Nanobody substitutions against a pentapeptide repeat protein

The target is a pentapeptide repeat-containing protein from a Planctomycetales bacterium: MNRDEALELLRGGPGGIETWNRTRPAVPHLECAELDHAHLEHADLDRAELDGADLQGADLEDCHLAGASLQGVCLESANLREANLEKADLWGADLQRANLQGANLRGANLTGADLRQANLVGADLEGATGVNLNGAVTEP

The starting binder is a nanobody (VHH): DVQLVESGGGLVQPGGSLRLSCAASESLLSINLLAWYRQGPGEQRELVAVITLEGETRYADSVKGRFTISRDNAKNMVYLLMSNLRPEDTAVYYCNRGARGPWGQGTQVTVSS

Predicted complex (target, then binder):
Amino acid sequence: MNRDEALELLRGGPGGIETWNRTRPAVPHLECAELDHAHLEHADLDRAELDGADLQGADLEDCHLAGASLQGVCLESANLREANLEKADLWGADLQRANLQGANLRGANLTGADLRQANLVGADLEGATGVNLNGAVTEP
Amino acid sequence: DVQLVESGGGLVQPGGSLRLSCAASESLLSINLLAWYRQGPGEQRELVAVITLEGETRYADSVKGRFTISRDNAKNMVYLLMSNLRPEDTAVYYCNRGARGPWGQGTQVTVSS
Repeated sequence: MNRDEALELLRGGPGGIETWNRTRPAVPHLECAELDHAHLEHADLDRAELDGADLQGADLEDCHLAGASLQGVCLESANLREANLEKADLWGADLQRANLQGANLRGANLTGADLRQANLVGADLEGATGVNLNGAVTEP
Repeated sequence: DVQLVESGGGLVQPGGSLRLSCAASESLLSINLLAWYRQGPGEQRELVAVITLEGETRYADSVKGRFTISRDNAKNMVYLLMSNLRPEDTAVYYCNRGARGPWGQGTQVTVSS
């Protein structure tokens, strides 16, 4: 599956996501992908290379991003409710106003990440590094 | 809204240096991530260098040791100092605050052979 085919599936709504989850490569190469406002609920993006991707306003509820590389990614205003980001590399990520309610951030690298106005209620940050919660919402 | 306008590109010989500039229309103190991207002919846009408000940087492996990103918050400027340039560095270079569109016109860097 080449990059254009991958992006077509990821932009294809629920049917595209279903196909993606069955057929994705072991390490998707999606660096700098333009996925702003994409409907990515339940997408399996474990170990994906997403450095520099635009995911602004994307719906990533219940998605799988364990071990993903997300350096410098834009996730501003994205919905990451209940997302699995275990051990993801979020160095320098823009997470402003993102919904991370109930997200698994265990072992994630959040060094330099911007969490201002992000909703982290119920998020699991055990073992996460570089966390700066200034301006984040951590309690109801 | 912050407008970011790139400049400083040009034609350069292999091994040469250029400094790209990015002028912001508003204060950079509210912007955590600033980054340089590039897009070569027929290529996908790639992330080249990033800098946070606190001054932490990361670079693409292809440019480590040759490129330096910096920000001058007092002048509302972002810079990319490129040294030891190679023909494969030929691209349009873009400055942005993270990966969000819309993208500007960029500035062309051409490294002759």

The site lies almost entirely in the target's loops. It combines acidic residues (including E34, D36, D54, E76, D89 and D94), glycines (G52, G72, G92 and G112) and the less polar C32, C74 and W91. Numbering is sequential along each chain and follows no antibody scheme. Nothing here comes from a lab measurement: the structures and the effects are all computed.

At the start, binder CDR1 lies against target G72, G92, G112, D114 and R116, CDR2 meets target Q71, D89 and W91, and CDR3 reaches target G52 to D54, C74, E76 and D94. In the framework, binder Y37 rests on target C32, binder Q44 touches target R3, and binder R45 pairs with target E34. Each mutant is made from and compared with the incumbent, the best design so far.

L33W/V50F/T57L is predicted to weaken binding. In the incumbent, CDR1 residue L33 lies on target G72 and G92, CDR2 residue V50 sits against target W91, and binder T57 only grazes that ring. The mutant has no reliable modelled position on the target. Aromatic rings may be too bulky where smaller side chains already make contact, but the substitutions cannot be judged separately.

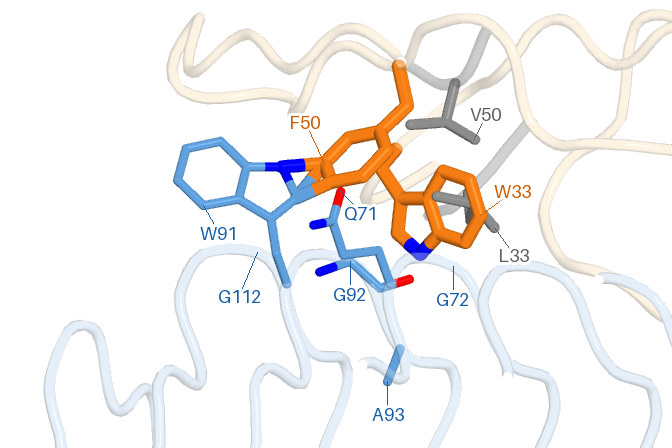
L33W and V50F are shown with old side chains in gray, new ones in orange, and target Q71, G72, W91, G92, A93 and G112 in blue. The close-ups each come from a single predicted structure, whose polar contacts are dashed; some don't hold up in repeat predictions, and the text doesn't count them.

The R58S mutant is modelled as binding the target worse. R58, in CDR2, hydrogen bonds to target Q71, lies against target W91 and forms a salt bridge with target D89. Serine has neither the reach nor the charge for this, which probably explains why no convincing complex emerges.

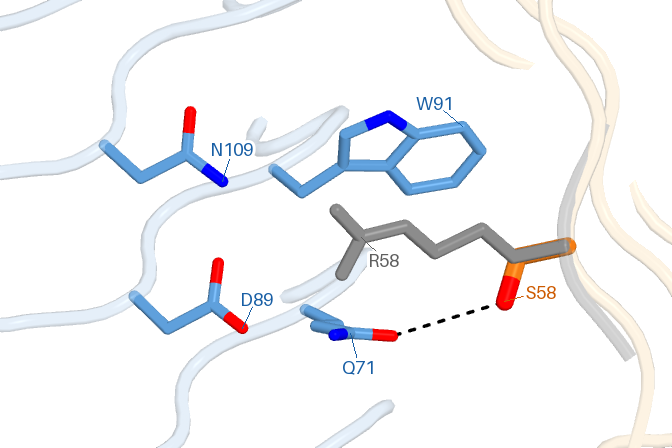
R58S is shown with target Q71, D89, W91 and N109.

With S30G/L33I/T57I, the predicted hold on the target is neither tighter nor looser. In CDR1, position 30 loses its backbone hydrogen bond to target R116, I33 keeps target G92 but leaves G72, and binder N32 loses its bond to the backbone of target G112. Binder I57 skims target W91 as threonine does. These CDR1 contacts seem to allow some slack. The starting design remains the incumbent.

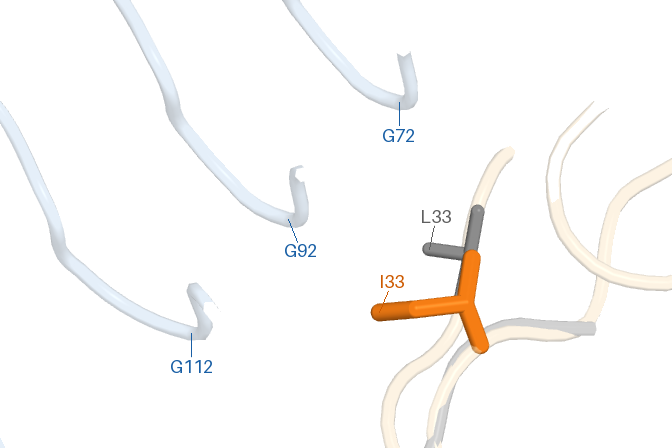
L33I is shown with target G72, G92 and G112.

N32D/E56I/A99H is expected to weaken the complex. Beforehand, binder N32 bonds to target G112 and touches target D114, CDR2 residue E56 brushes target W91 and T111, and CDR3 residue A99 fits against target G52, A53 and D54. The mutant cannot be placed with confidence. Aspartate may be repelled by target D114, or histidine may crowd the space that alanine fills.

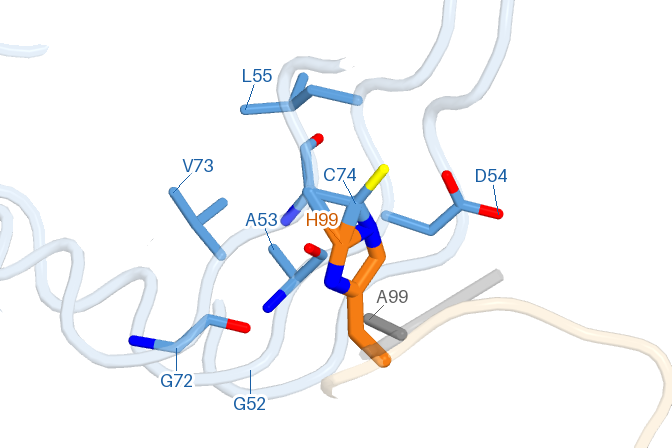
A99H is shown with target G52, A53, D54 and C74, among others.

T52R is computed to be about neutral for binding. In CDR2, T52 has only glancing contact with target W91 and G112, whereas the arginine forms a salt bridge with target D51 and the nanobody sits differently. The new charge pair thus belongs to another arrangement and does not simply add to the old interface. The incumbent stays.

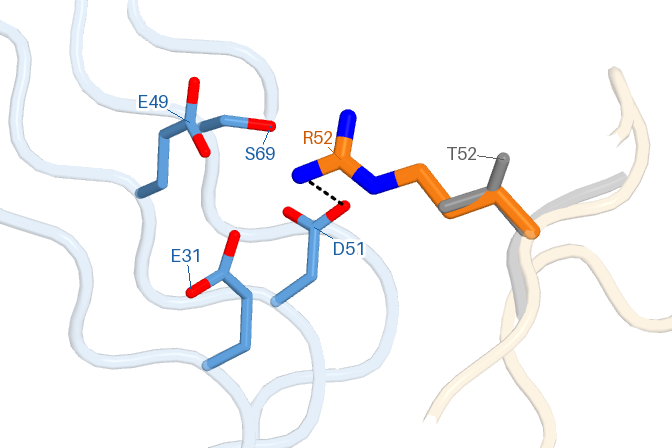
T52R is shown with the old binder laid onto the new pose, beside target E31, E49, D51 and S69.

For G98N/R100H, the verdict is a predicted gain. CDR3 residue G98 has no lasting contact, while N98 rests on target C74 and hydrogen bonds to target D94. Binder H100 gives up the arginine's salt bridges to target E76 and D94, but stays on target C74, touches target D36 and hydrogen bonds to target D54 and Q56. Compact hydrogen bond donors plausibly suit this acidic surface, though neither substitution can be credited alone. This mutant becomes the incumbent.

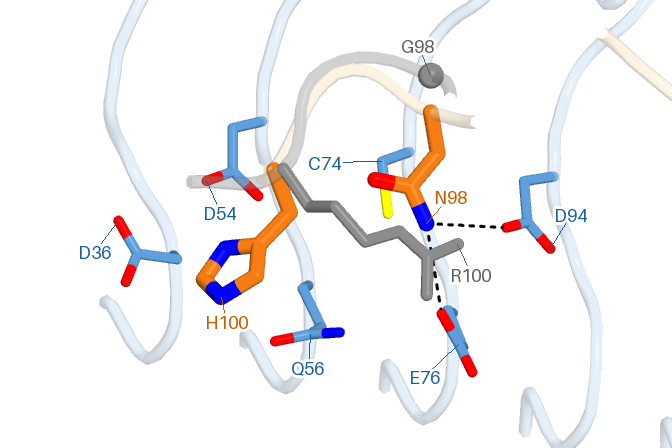
G98N and R100H are shown with target D36, D54, Q56, C74, E76 and D94.

L29S leaves predicted binding essentially unchanged. Neither leucine nor serine at this CDR1 position keeps in contact with the target, so the change in polarity probably goes unfelt at the interface. It is not carried forward.

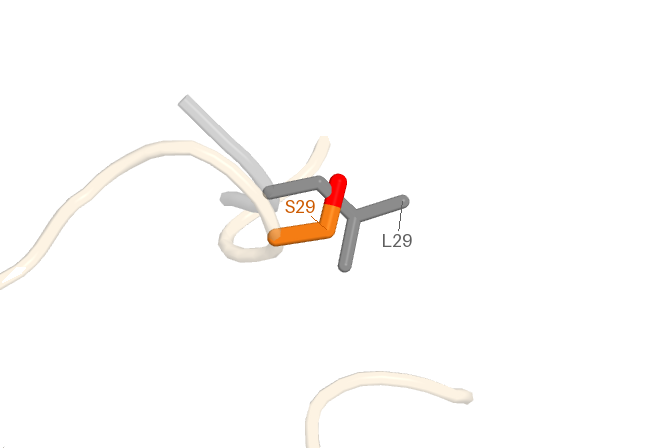
L29S is shown, with no target residue close enough to draw.

The N98E/A99Y mutant is predicted to bind far worse. In the incumbent, N98 bonds to target D94 and binder A99 lies on target G52 and D54, but the mutant finds no dependable placement. Glutamate would bring a negative charge up to target D94, and tyrosine needs much more room than alanine. Either could account for the loss.

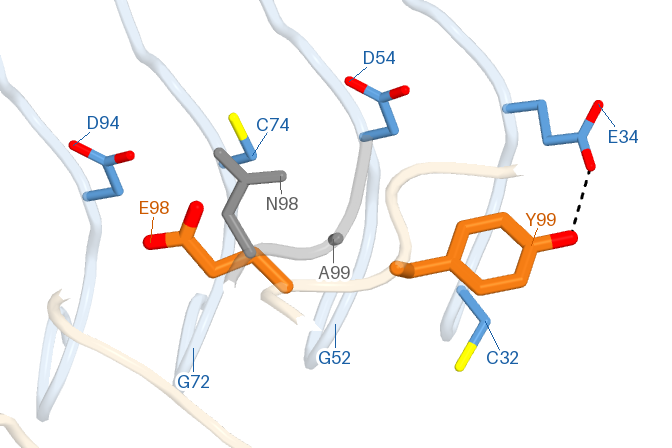
N98E and A99Y are shown with target C32, E34, G52, D54, G72, C74 and D94.

With G101K, the modelled hold on the target is far tighter. Glycine at this CDR3 position makes no persistent contact, while lysine forms salt bridges with target E34, D36 and D54. Its long, flexible side chain appears to deliver a positive charge into a cluster of carboxylates. The gain belongs to this substitution alone, and the mutant becomes the incumbent.

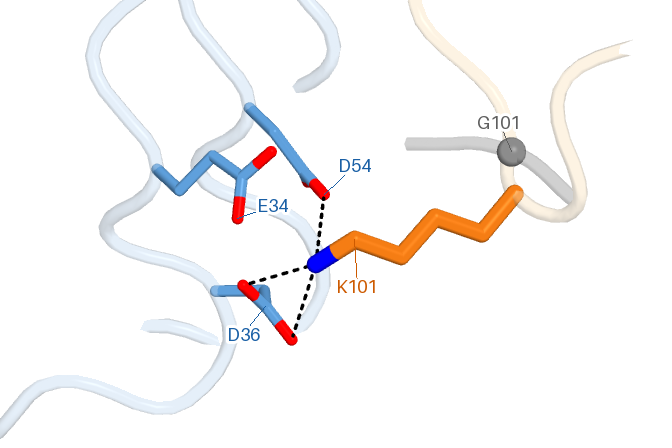
G101K is shown with target E34, D36 and D54.

N98R/H100R is expected to weaken the complex greatly. With K101 present, binder N98 hydrogen bonds to the backbone of target G72, V73 and G92 and rests on target C74 and D94, while binder H100 now bonds to target E76 and D94. The mutant yields no trustworthy arrangement. Extra positive charge is evidently not enough on this acidic site, perhaps because it also has to fit.

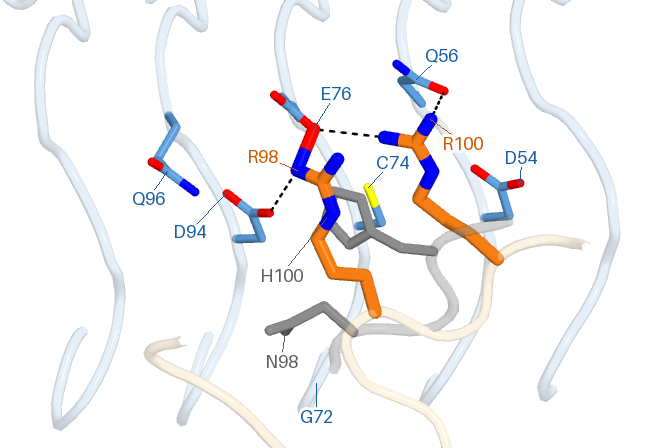
N98R and H100R are shown with target D54, Q56, G72, C74, E76, D94 and Q96.

N98R alone is computed to be strongly unfavorable for binding. Again the binder cannot be placed reliably, so this substitution is sufficient to explain the preceding loss. The short amide of N98 sits close against the target backbone at G72, V73 and G92, where arginine is probably too long to make the same bonds.

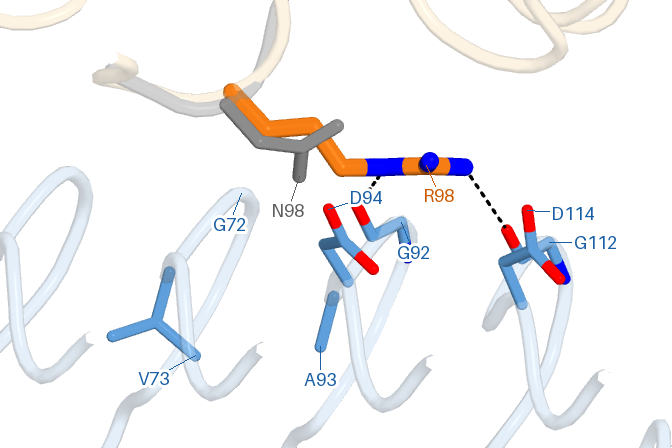
N98R is shown with target G72, V73, G92 and D94, among others.

For S30K/R58K/A99G, the verdict is a predicted loss. Binder K30 retains the backbone bond to target R116. Binder K58 still lies against target Q71 and W91, but lacks the hydrogen bond to the former and the salt bridge to target D89. Binder A99, by now in only light contact, becomes a glycine that just grazes target D54. Binder N32 also slips off target D114, and framework L47 off target D51. Taken with R58S, this suggests that arginine's guanidinium group matters at 58, although the other substitutions may contribute.

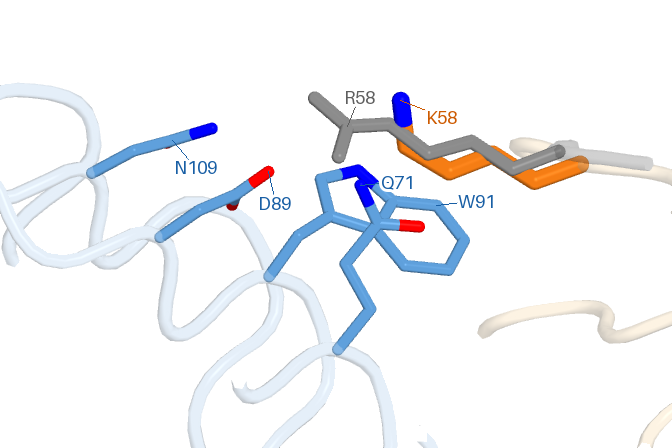
R58K is shown with target Q71, D89, W91 and N109.

N98K/A99L sharply weakens predicted binding. It removes the amide that bonds to target G72, V73 and G92 and enlarges the side chain beside target G52 to D54, and no credible complex results. Lysine may fit at 98 as poorly as arginine seems to, but the effect of leucine cannot be separated out.

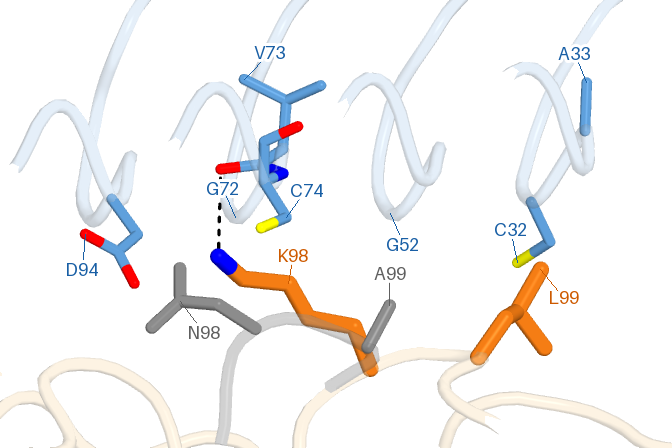
N98K and A99L are shown with target C32, A33, G52, G72, V73, C74 and D94.

The E56Y mutant is modelled as binding about the same. Tyrosine settles against target W91 and T111, which glutamate hardly reaches. The added contact brings no clear benefit, for reasons the structure does not reveal, and the incumbent stays.

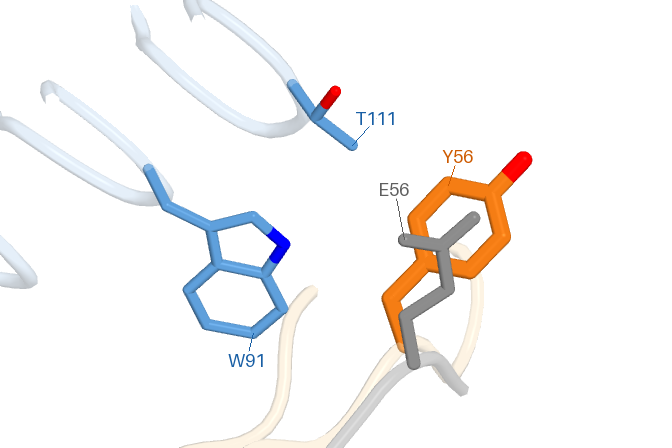
E56Y is shown with target W91 and T111.

With L34M/E56D/H100R, the predicted hold is tighter. Binder R100 forms salt bridges with target E76 and D94 in place of histidine's hydrogen bonds. Binder D56 lies against target W91, and binder A99 settles on target D54. CDR1 position 34 has no stable target contact before or after. Charge pairing at 100 is a plausible cause, but it is not isolated, and the reverse substitution accompanies a gain in G98N/R100H, so the preference may depend on neighboring residues. This mutant becomes the incumbent.

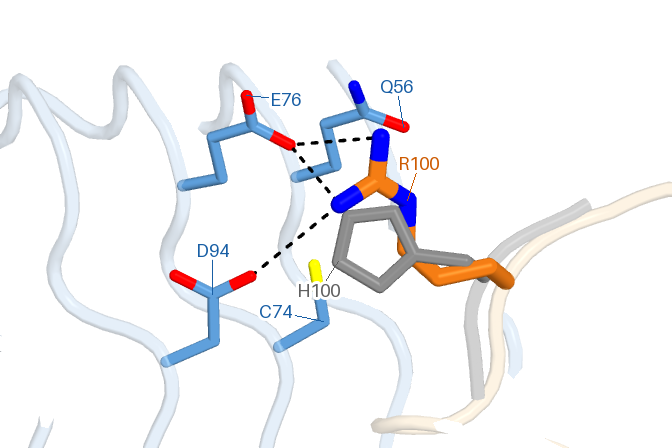
H100R is shown with target Q56, C74, E76 and D94.

L33R/T52F/A99Q is expected to weaken the complex severely. In the incumbent, L33 rests on target G92, binder T52 on target W91 and binder A99 on target D54. Each replacement is larger, and the mutant has no well-defined position on the target. Crowding is a reasonable inference, though it cannot be assigned to one site.

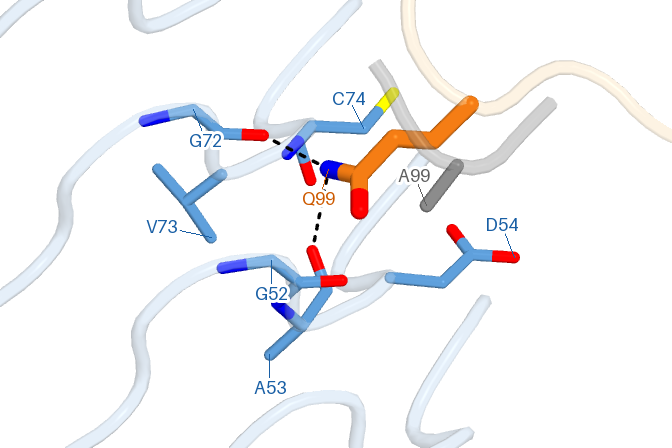
A99Q is shown with target G52, A53, D54, G72, V73 and C74.

The best design overall carries L34M/E56D/G98N/G101K, with position 100 back at its original arginine. It is predicted to bind far better than the start, and its interface is modelled with confidence.

Its sequence is: DVQLVESGGGLVQPGGSLRLSCAASESLLSINLMAWYRQGPGEQRELVAVITLEGDTRYADSVKGRFTISRDNAKNMVYLLMSNLRPEDTAVYYCNRNARKPWGQGTQVTVSS

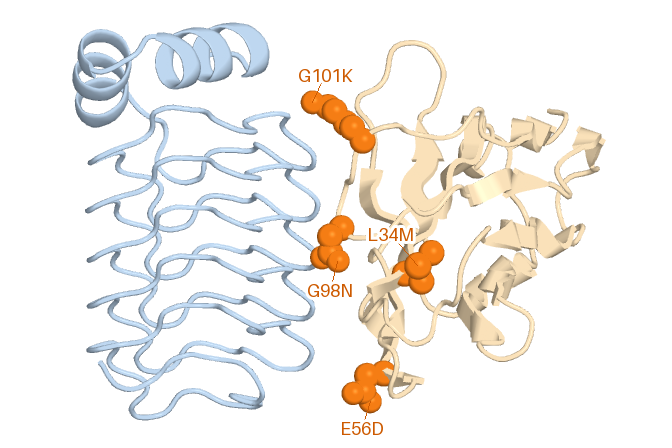
The whole final complex is shown with the target in pale blue, the binder in pale orange and the side chains that differ from the start as orange spheres.

The predictions favor a CDR3 that places its charges precisely. Lysine at 101, facing target E34, D36 and D54, gives the clearest gain. Arginine at 100 pairs with target E76 and D94, and histidine is also workable there. Position 98 favors a compact, neutral side chain that can bond to the target backbone, as asparagine does. Arginine there is strongly disfavored, and mutants containing lysine or glutamate there fare badly too. Alanine is the safest choice at 99, since every replacement appears in a losing mutant, though always with other substitutions.

Outside CDR3, the predictions favor keeping binder R58 against target Q71, D89 and W91, with modest side chains at binder positions 33, 50 and 52 around target W91 and G92. Framework Y37, Q44, R45 and L47 also contact the target but are untested, while binder positions 29 and 56 appear tolerant. The changes to avoid are replacing R58, putting a long charged side chain at 98 and, less certainly, adding bulk at 33, 50 or 99.